# Fitting a minibinder to the strands of a fimbrial adhesion domain

An exposed β-strand poses a double chemical problem: its backbone needs hydrogen-bond partners, while its side chains, some oily and some charged, need compatible neighbours. The target here, a fimbrial-type adhesion domain-containing protein from Winslowiella, presented several such strands to a 69-residue minibinder.

Target sequence: MLVAFGINLLSVAHAVPQKNIMLRVVLITPACTINQGQMITVEFGDNLNADKVDGQNYLQDIDFKLKCPGTVAPSVVTLTLAGAVSPFDITALDTNMPGLGIRMLLDGVPLEINKSVPIDIGHLPRLQAVPVQRHGAILAKGKIRASATLRAVYL

Starting binder: QRVVDDRRLTGDDEGDPARLILAQSPGSAPRRAEFDFEFKTEEEALRAAEVLREILAKRPGIRPRIEIE

Backbone model:
């Protein structure tokens, strides 16, 4: 004698609405600050002698006070010194005085203008600036000005 | 009053020193990226999250936040 099992077919075959399971990933890179966002003025003095502008005299140390917030593993930061390049030296900023440049140094090594270099925020490099001149330059008298920007970015 | 040296580059009035001005570039702002991945089961989503955490742990300077909704 046949017995029908009608009710169990509904419990086996019914489809459950499929929920979407979403995996959201958010990546954040924090920002560095230099000198609390304030300009840095580097003064070379008011008594520069043309005969002494040789890439050694009038050297100035620059405390650029880098702060890079971050809590994950040792971080690499790139530093770029951006500005007008002197026509005679790719490591020197151009000035308003023809034939006169400001050479930049990182840990005593000339730093190419507009080129990113890696730095270690645990051991900040020494940043320095020194006047230089083109070979055979005849430098005028007058105000001497240069400008540049610093950019520090997490790698 | 000091004697003016003809080889001196800077002017002799008001002590106007040779100067370099350095400013911070505005391009140092924080950056944010978001990605959404869809899965049929929670088990698949959790497994994917574990793989992503392992990969991202090798990327210094990135702060990941991974959530399942």
């Amino acid at each position: 004698m046949l017995v029908a099992f009608g009710i169990n077919l509904l419990s086996v075959a019914h489809a459950v609405p499929q929920k979407n399971i979403m995996l959201r990933v958010v990546l954040i890179t924090p920002a560095c600050t230099i000198n609390q966002g304030q300009m840095i003025t580097v003064e070379f003095g008011d008594n520069l002698n043309a005969d002494k502008v040789d890439g050694q005299n009038y050297l100035q140390d620059i405390d650029f006070k880098l702060k890079c917030p971050g809590t994950v593993a040792p971080s690499v930061v790139t530093l770029t010194l951006a500005g007008a390049v002197s026509p005679f030296d790719i490591t020197a900023l151009d000035t308003n005085m023809p034939g006169l440049g400001i050479r930049m140094l990182l840990d005593g090594v000339p730093l190419e203008i507009n080129k990113s270099v890696p730095i270690d925020i645990g051991h900040l490099p020494r940043l320095q600036a020194v006047p230089v001149q083109r070979h055979g330059a005849i430098l005028a008298k007058g105000k001497i000005r240069a400008s540049a920007t610093l950019r520090a970015v997490y790698l | 009053q000091r004697v003016v040296d003809d080889r001196r580059l800077t002017g002799d009035d008001e002590g106007d020193p040779a100067r370099l001005i350095l400013a911070q570039s505005p391009g140092s702002a924080p950056r944010r990226a978001e990605f959404d991945f869809e899965f049929k089961t929670e088990e698949e989503a959790l497994r994917a999250a574990e793989v992503l955490r392992e990969i991202l742990a090798k990327r210094p300077g990135i702060r990941p936040r991974i959530e399942i909704e």

The binder's first strand ran between target segments Ile40–Gly45 and Ile144–Leu150, while its second and third strands flanked target Ile21–Thr29. At each step, a script introduced mutations into the baseline, the best design so far. All structures and changes in binding were computed, and none was measured.

## The helix, the paired strands and the N-terminal loop

Step 1 put isoleucine in place of Ala45 and lysine in place of Pro64 in the binder, and predicted binding worsened. Ala45, on the helix, had rested against target Ile21, while Pro64 had only grazed target Val26 and Leu27. The mutant could not be placed reliably, so contacts could not explain the loss.

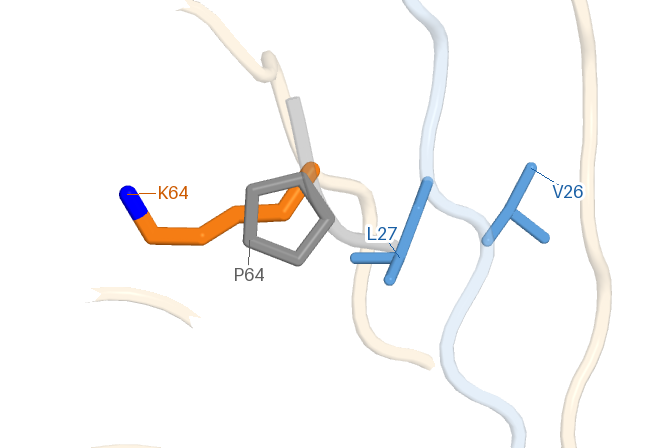
Lysine (orange) in place of binder Pro64 (gray), with target Val26 and Leu27 (blue). In every panel, a dashed line is a polar contact in that particular model; the text follows the consensus of the predictions, so the two can differ.

In step 2, asparagine in place of Asp36 and leucine in place of Phe37 produced predicted binding equivalent to the baseline's. On the second strand, the neutral amide kept contact with target Met22 but lost the salt bridge to target Arg24. Leucine still reached target Leu23, though no longer Val25. These losses appeared tolerable, but the baseline stayed.

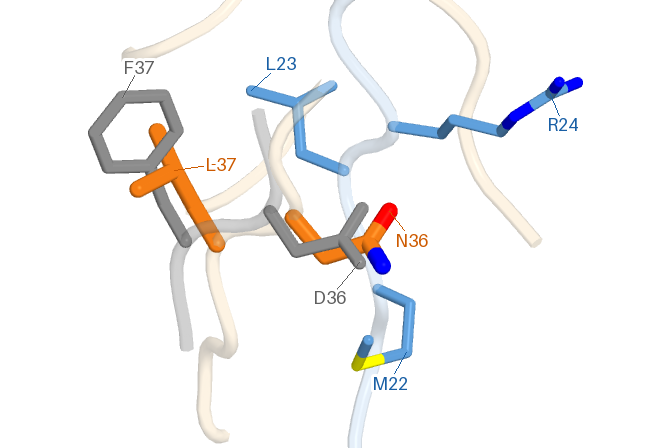
Leucine in place of Phe37 and asparagine in place of Asp36, with the old binder overlaid on the new pose beside target Met22, Leu23 and Arg24.

Step 3, phenylalanine in place of Arg2 and alanine in place of Ile66, weakened modelled binding. Arg2 had made no lasting contact, whereas Ile66, on the third strand, had lain against target Leu23 and Val25. Lost hydrophobic packing was a plausible cause, but no dependable structure emerged and neither mutation was tested alone.

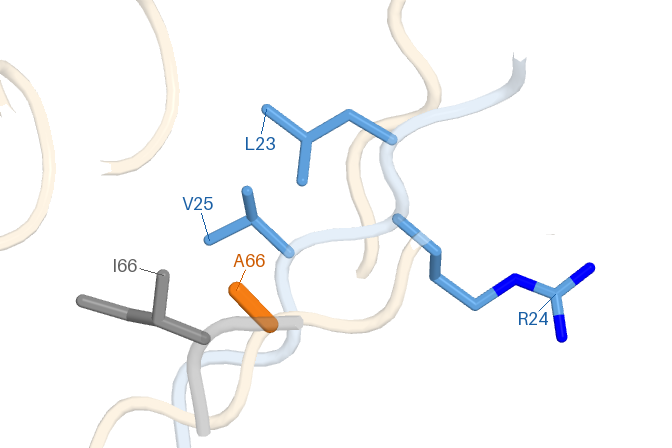
Alanine in place of Ile66, with target Leu23, Arg24 and Val25.

Step 4 tested methionine in place of Arg7 and glycine in place of Ala45, and computed binding worsened. Arg7 had formed a backbone hydrogen bond with target Ala50 and a salt bridge with target Asp51. Methionine carries no charge, and glycine can destabilize a helix, but the mutant's placement was too uncertain to support either explanation.

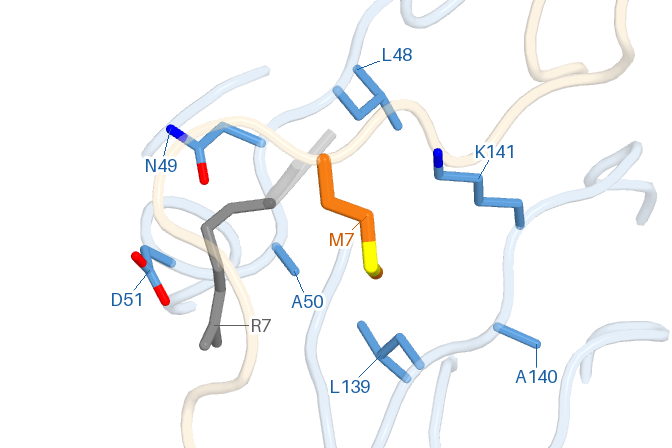
Methionine in place of Arg7, near target Asn49, Ala50 and Asp51.

In step 5, phenylalanine in place of Ile66 and glutamine in place of Glu69 produced tighter predicted binding, and both entered the baseline. The ring met the same target residues as isoleucine, Leu23 and Val25, perhaps covering them more fully. Glutamine kept the backbone bond to target Met22 and added packing against it. Either could have helped, although binder Phe37 lost its packing against target Leu23, as did binder Leu56 against target Leu27.

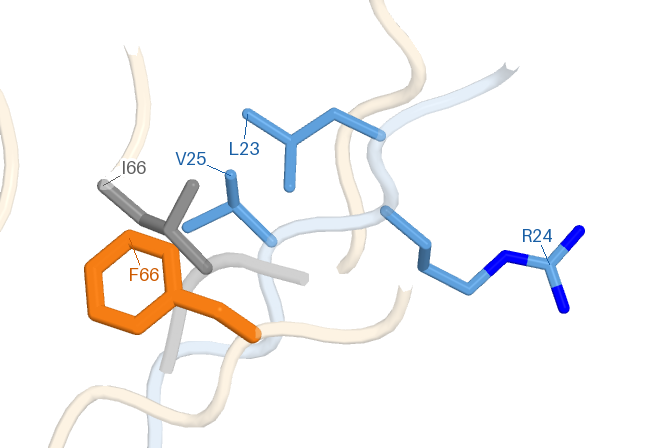
Phenylalanine in place of Ile66, with target Leu23, Arg24 and Val25.

## Charged residues around the interface

Step 6, asparagine in place of Thr10 and glutamate in place of Asp16, left modelled binding as it was. In this binder loop, asparagine hydrogen-bonded to the target backbone at Gly45 and Leu48 instead of Asp46. The longer glutamate kept the salt bridge to target Arg145 and added one to target Lys143. Neither mutation was kept.

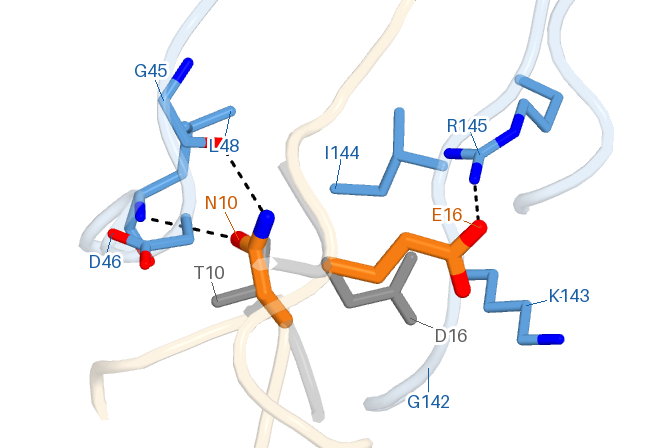
Asparagine in place of Thr10 and glutamate in place of Asp16, near target Gly45, Asp46, Leu48, Lys143 and Arg145.

Step 7 put aspartate in place of Arg7 and glutamate in place of Ser25, and predicted binding held. Position 7 lost its bonds to target Ala50 and Asp51, while Glu25, just past the first strand, gained a salt bridge to target Arg151. The effects may have cancelled, or both may have been small. The baseline stood.

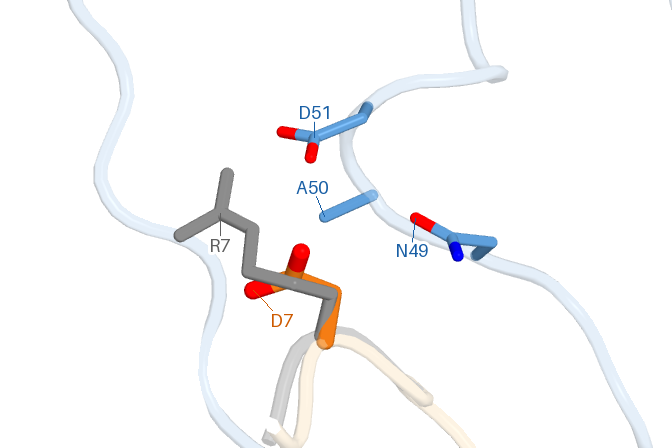
Aspartate in place of Arg7, with target Asn49, Ala50 and Asp51.

In step 8, aspartate in place of Arg7 and phenylalanine in place of Asp36 gave equivalent computed binding and were not retained. Asp7 kept the backbone bond to target Ala50 despite the like charge of target Asp51. Phe36 lay against target Met22 and Arg24, and that arginine paired instead with binder Glu34 and Glu67, suggesting that nearby acids could stand in for one another.

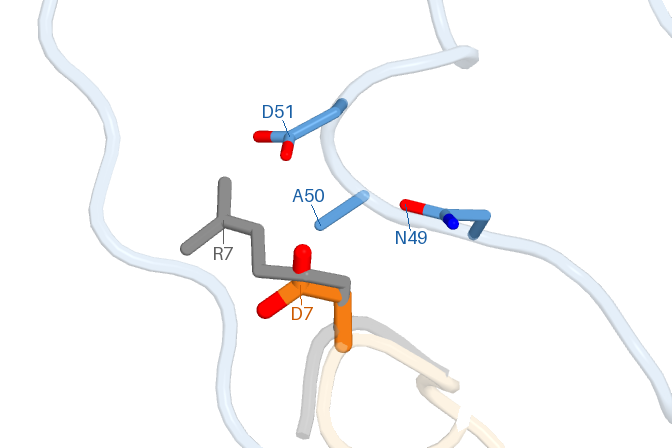
Aspartate in place of Arg7, beside target Asn49, Ala50 and Asp51.

## The third strand and its neighbours

Step 9, tyrosine in place of both Gly61 and Gln69, strengthened predicted binding and set a new baseline. The loop glycine had only brushed the target. Tyr61 settled against target Thr29 and Tyr154, paired its backbone with target Gly70, and hydrogen-bonded to the backbone of target Leu155. Tyr69 kept the contacts with target Met22 and added packing and a hydrogen bond with target Arg24. A broad ring with a polar tip plausibly suited these mixed surfaces, though the gain could not be divided between them.

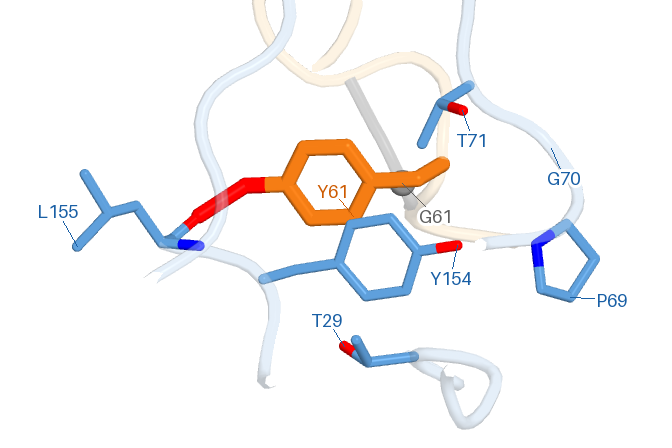
Tyrosine in place of Gly61, near target Thr29, Gly70, Tyr154 and Leu155.

Step 10 tested glutamate in place of Ser25 and asparagine in place of Tyr69, and modelled binding held. Asparagine retained only the backbone bond to target Met22. Glu25 again formed a salt bridge with target Arg151, and binder Ile68 gained contact with target Leu23, possibly offsetting the missing ring. The baseline was unchanged.

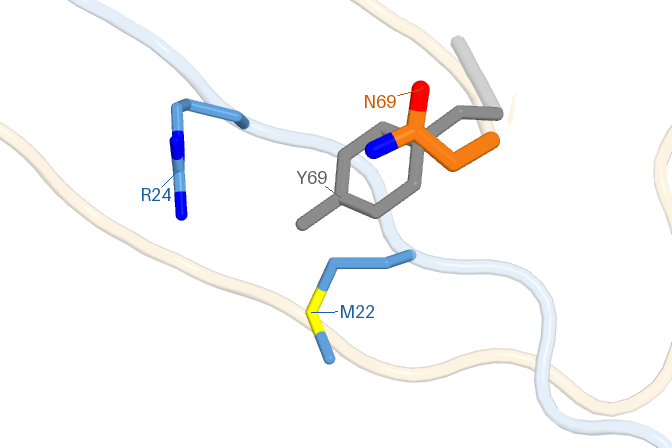
Asparagine in place of Tyr69, with target Met22 and Arg24.

In step 11, histidine in place of Arg31 and alanine in place of Arg65 produced equivalent predicted binding and were set aside. Histidine lost arginine's hydrogen bond to the backbone of target Tyr154. Both positions kept their backbone pairing, with target Thr29 and Val26 respectively, which may be why the long side chains seemed dispensable.

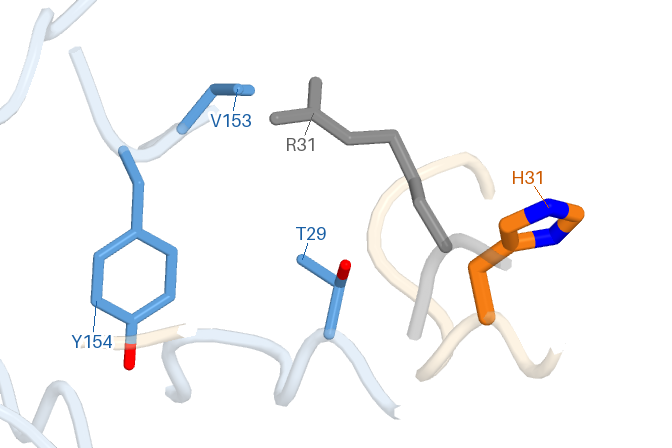
Histidine in place of Arg31, with target Thr29, Val153 and Tyr154.

## Side chains along the shared sheets

Step 12, serine in place of both Ile21 and Arg65, strengthened computed binding, and both were carried forward. On the first strand, binder Ser21 kept its backbone bonds to target Ala146 and Ala148 and still touched target Met39, but no longer Thr41. Ser65 stayed paired with target Val26, and binder Arg32 gained packing against target Ile28. These modest shifts did not clearly explain the gain.

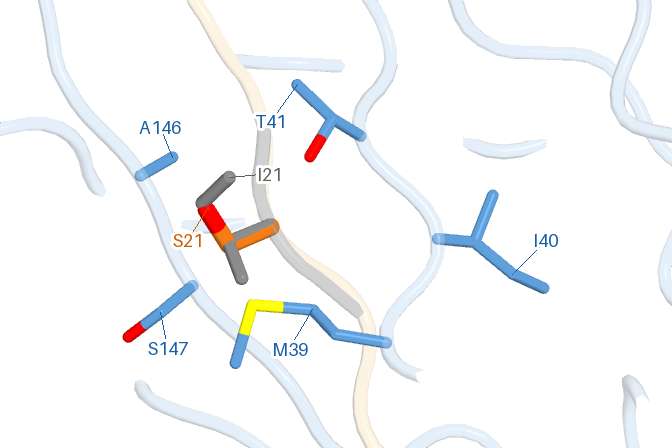
Serine in place of binder Ile21, near target Met39, Thr41 and Ala146.

Step 13 put methionine in place of both Phe37 and Arg63, and predicted binding held. Met37, like leucine earlier, reached target Leu23 but not Val25, which binder Phe35 now contacted instead of target Leu27. Met63 added nonpolar contact with target Ile28 and Pro30. Packing seemed redistributed without net benefit, and the baseline stayed.

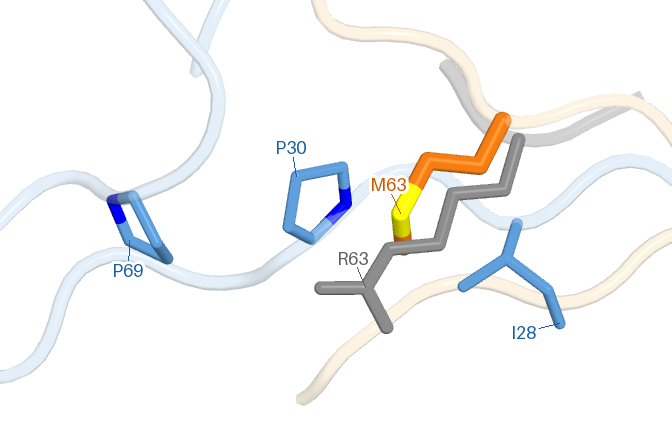
Methionine in place of Arg63, with target Ile28, Pro30 and Pro69.

In step 14, phenylalanine in place of Arg31 and asparagine in place of Tyr69 produced looser modelled binding and were dropped. Backbone pairing survived at both sites, but tyrosine's packing against target Met22 and Arg24 disappeared, along with its side-chain hydrogen bond. Asparagine had been tolerated in step 10, so either Glu25 had perhaps compensated then, or Phe31 or the altered baseline mattered now.

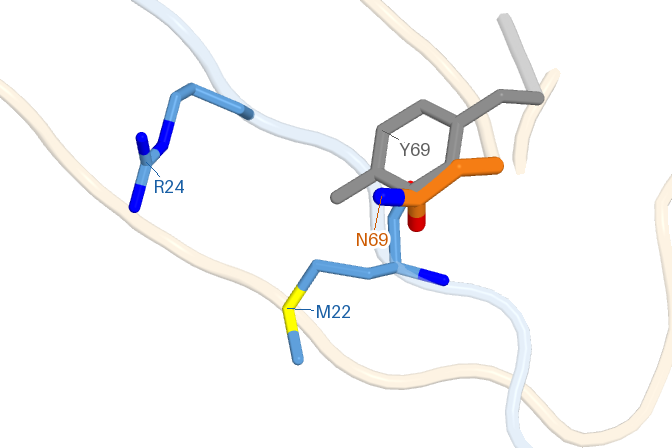
Asparagine in place of Tyr69, beside target Met22 and Arg24.

Step 15, glutamate in place of Asp5 and methionine in place of Phe66, left predicted binding and the baseline unchanged. Position 5 lost its hydrogen bond to target Asn49, and Met66 touched target Val25 but not Leu23. Elsewhere, binder Thr10 and Asp16 gained polar contacts with target Asn47 and Lys143. An aromatic ring at position 66 thus appeared optional in this setting.

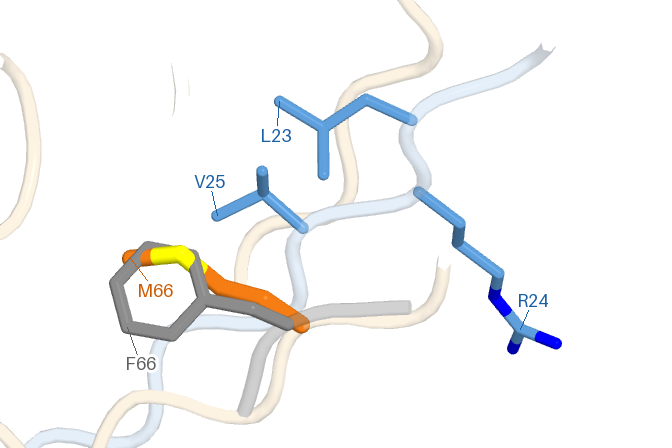
Methionine in place of Phe66, with target Leu23, Arg24 and Val25.

Step 16 tested methionine in place of Ala33 and lysine in place of Ile68, and computed binding worsened. Met33 added nothing to the backbone pairing with target Leu27. Lys68 leaned on target Ile21, which isoleucine had scarcely reached, but binder Arg32, Glu34 and Ala49 lost packing against target Ile28, Val26 and Leu23, respectively. Extra bulk or a charge beside oily residues may have disturbed the sheet, and neither mutation was kept.

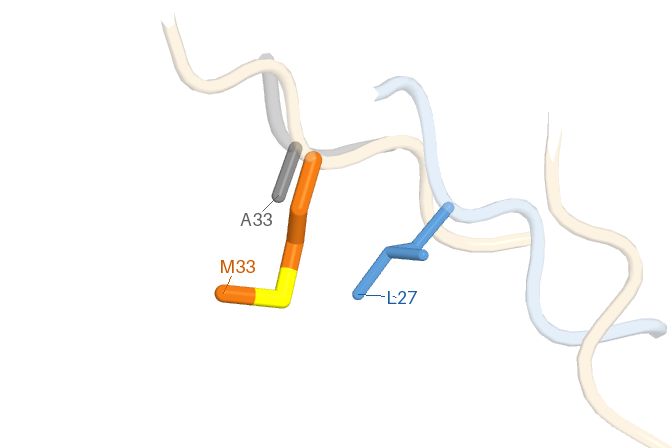
Methionine in place of Ala33, with target Leu27.

## The whole interface

The best design came from step 12 and carried Ser21, Tyr61, Ser65, Phe66 and Tyr69. Its predicted binding was far better than the starting binder's, with moderate confidence in the modelled interface.

Final binder: QRVVDDRRLTGDDEGDPARLSLAQSPGSAPRRAEFDFEFKTEEEALRAAEVLREILAKRPYIRPSFEIY

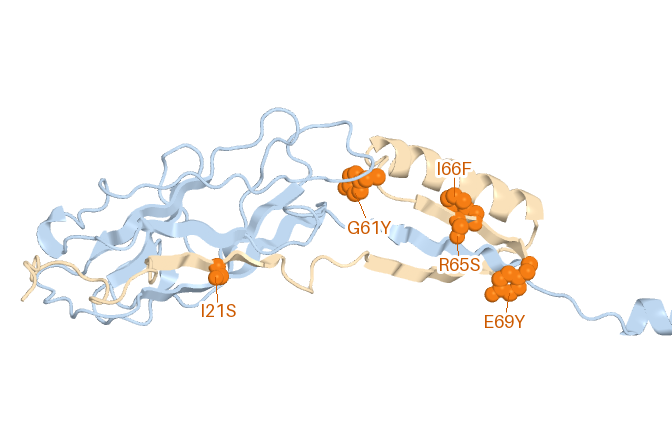
The final complex, with the target pale blue, the binder pale orange and side chains that differ from the start as orange spheres.

The predictions favored a binder that paired its backbone with the target along all three strands. Nonpolar binder residues Leu9, Ala18, Leu20 and Leu22 met hydrophobic parts of the target, though they were never varied. Sizeable nonpolar side chains at binder positions 37 and 66 suited target Leu23 and Val25. Tyrosines at 61 and 69 were favored together, reaching target Thr29 and Tyr154 at one end and Met22 and Arg24 at the other, as were small polar serines at 21 and 65.

Steps that added or moved salt bridges brought no clear predicted gain. The changes to avoid, each seen only alongside another mutation, were shrinking binder position 66 to alanine, replacing Ala45 with isoleucine or glycine, combining Met33 with Lys68, and giving up Tyr69 while introducing Phe31.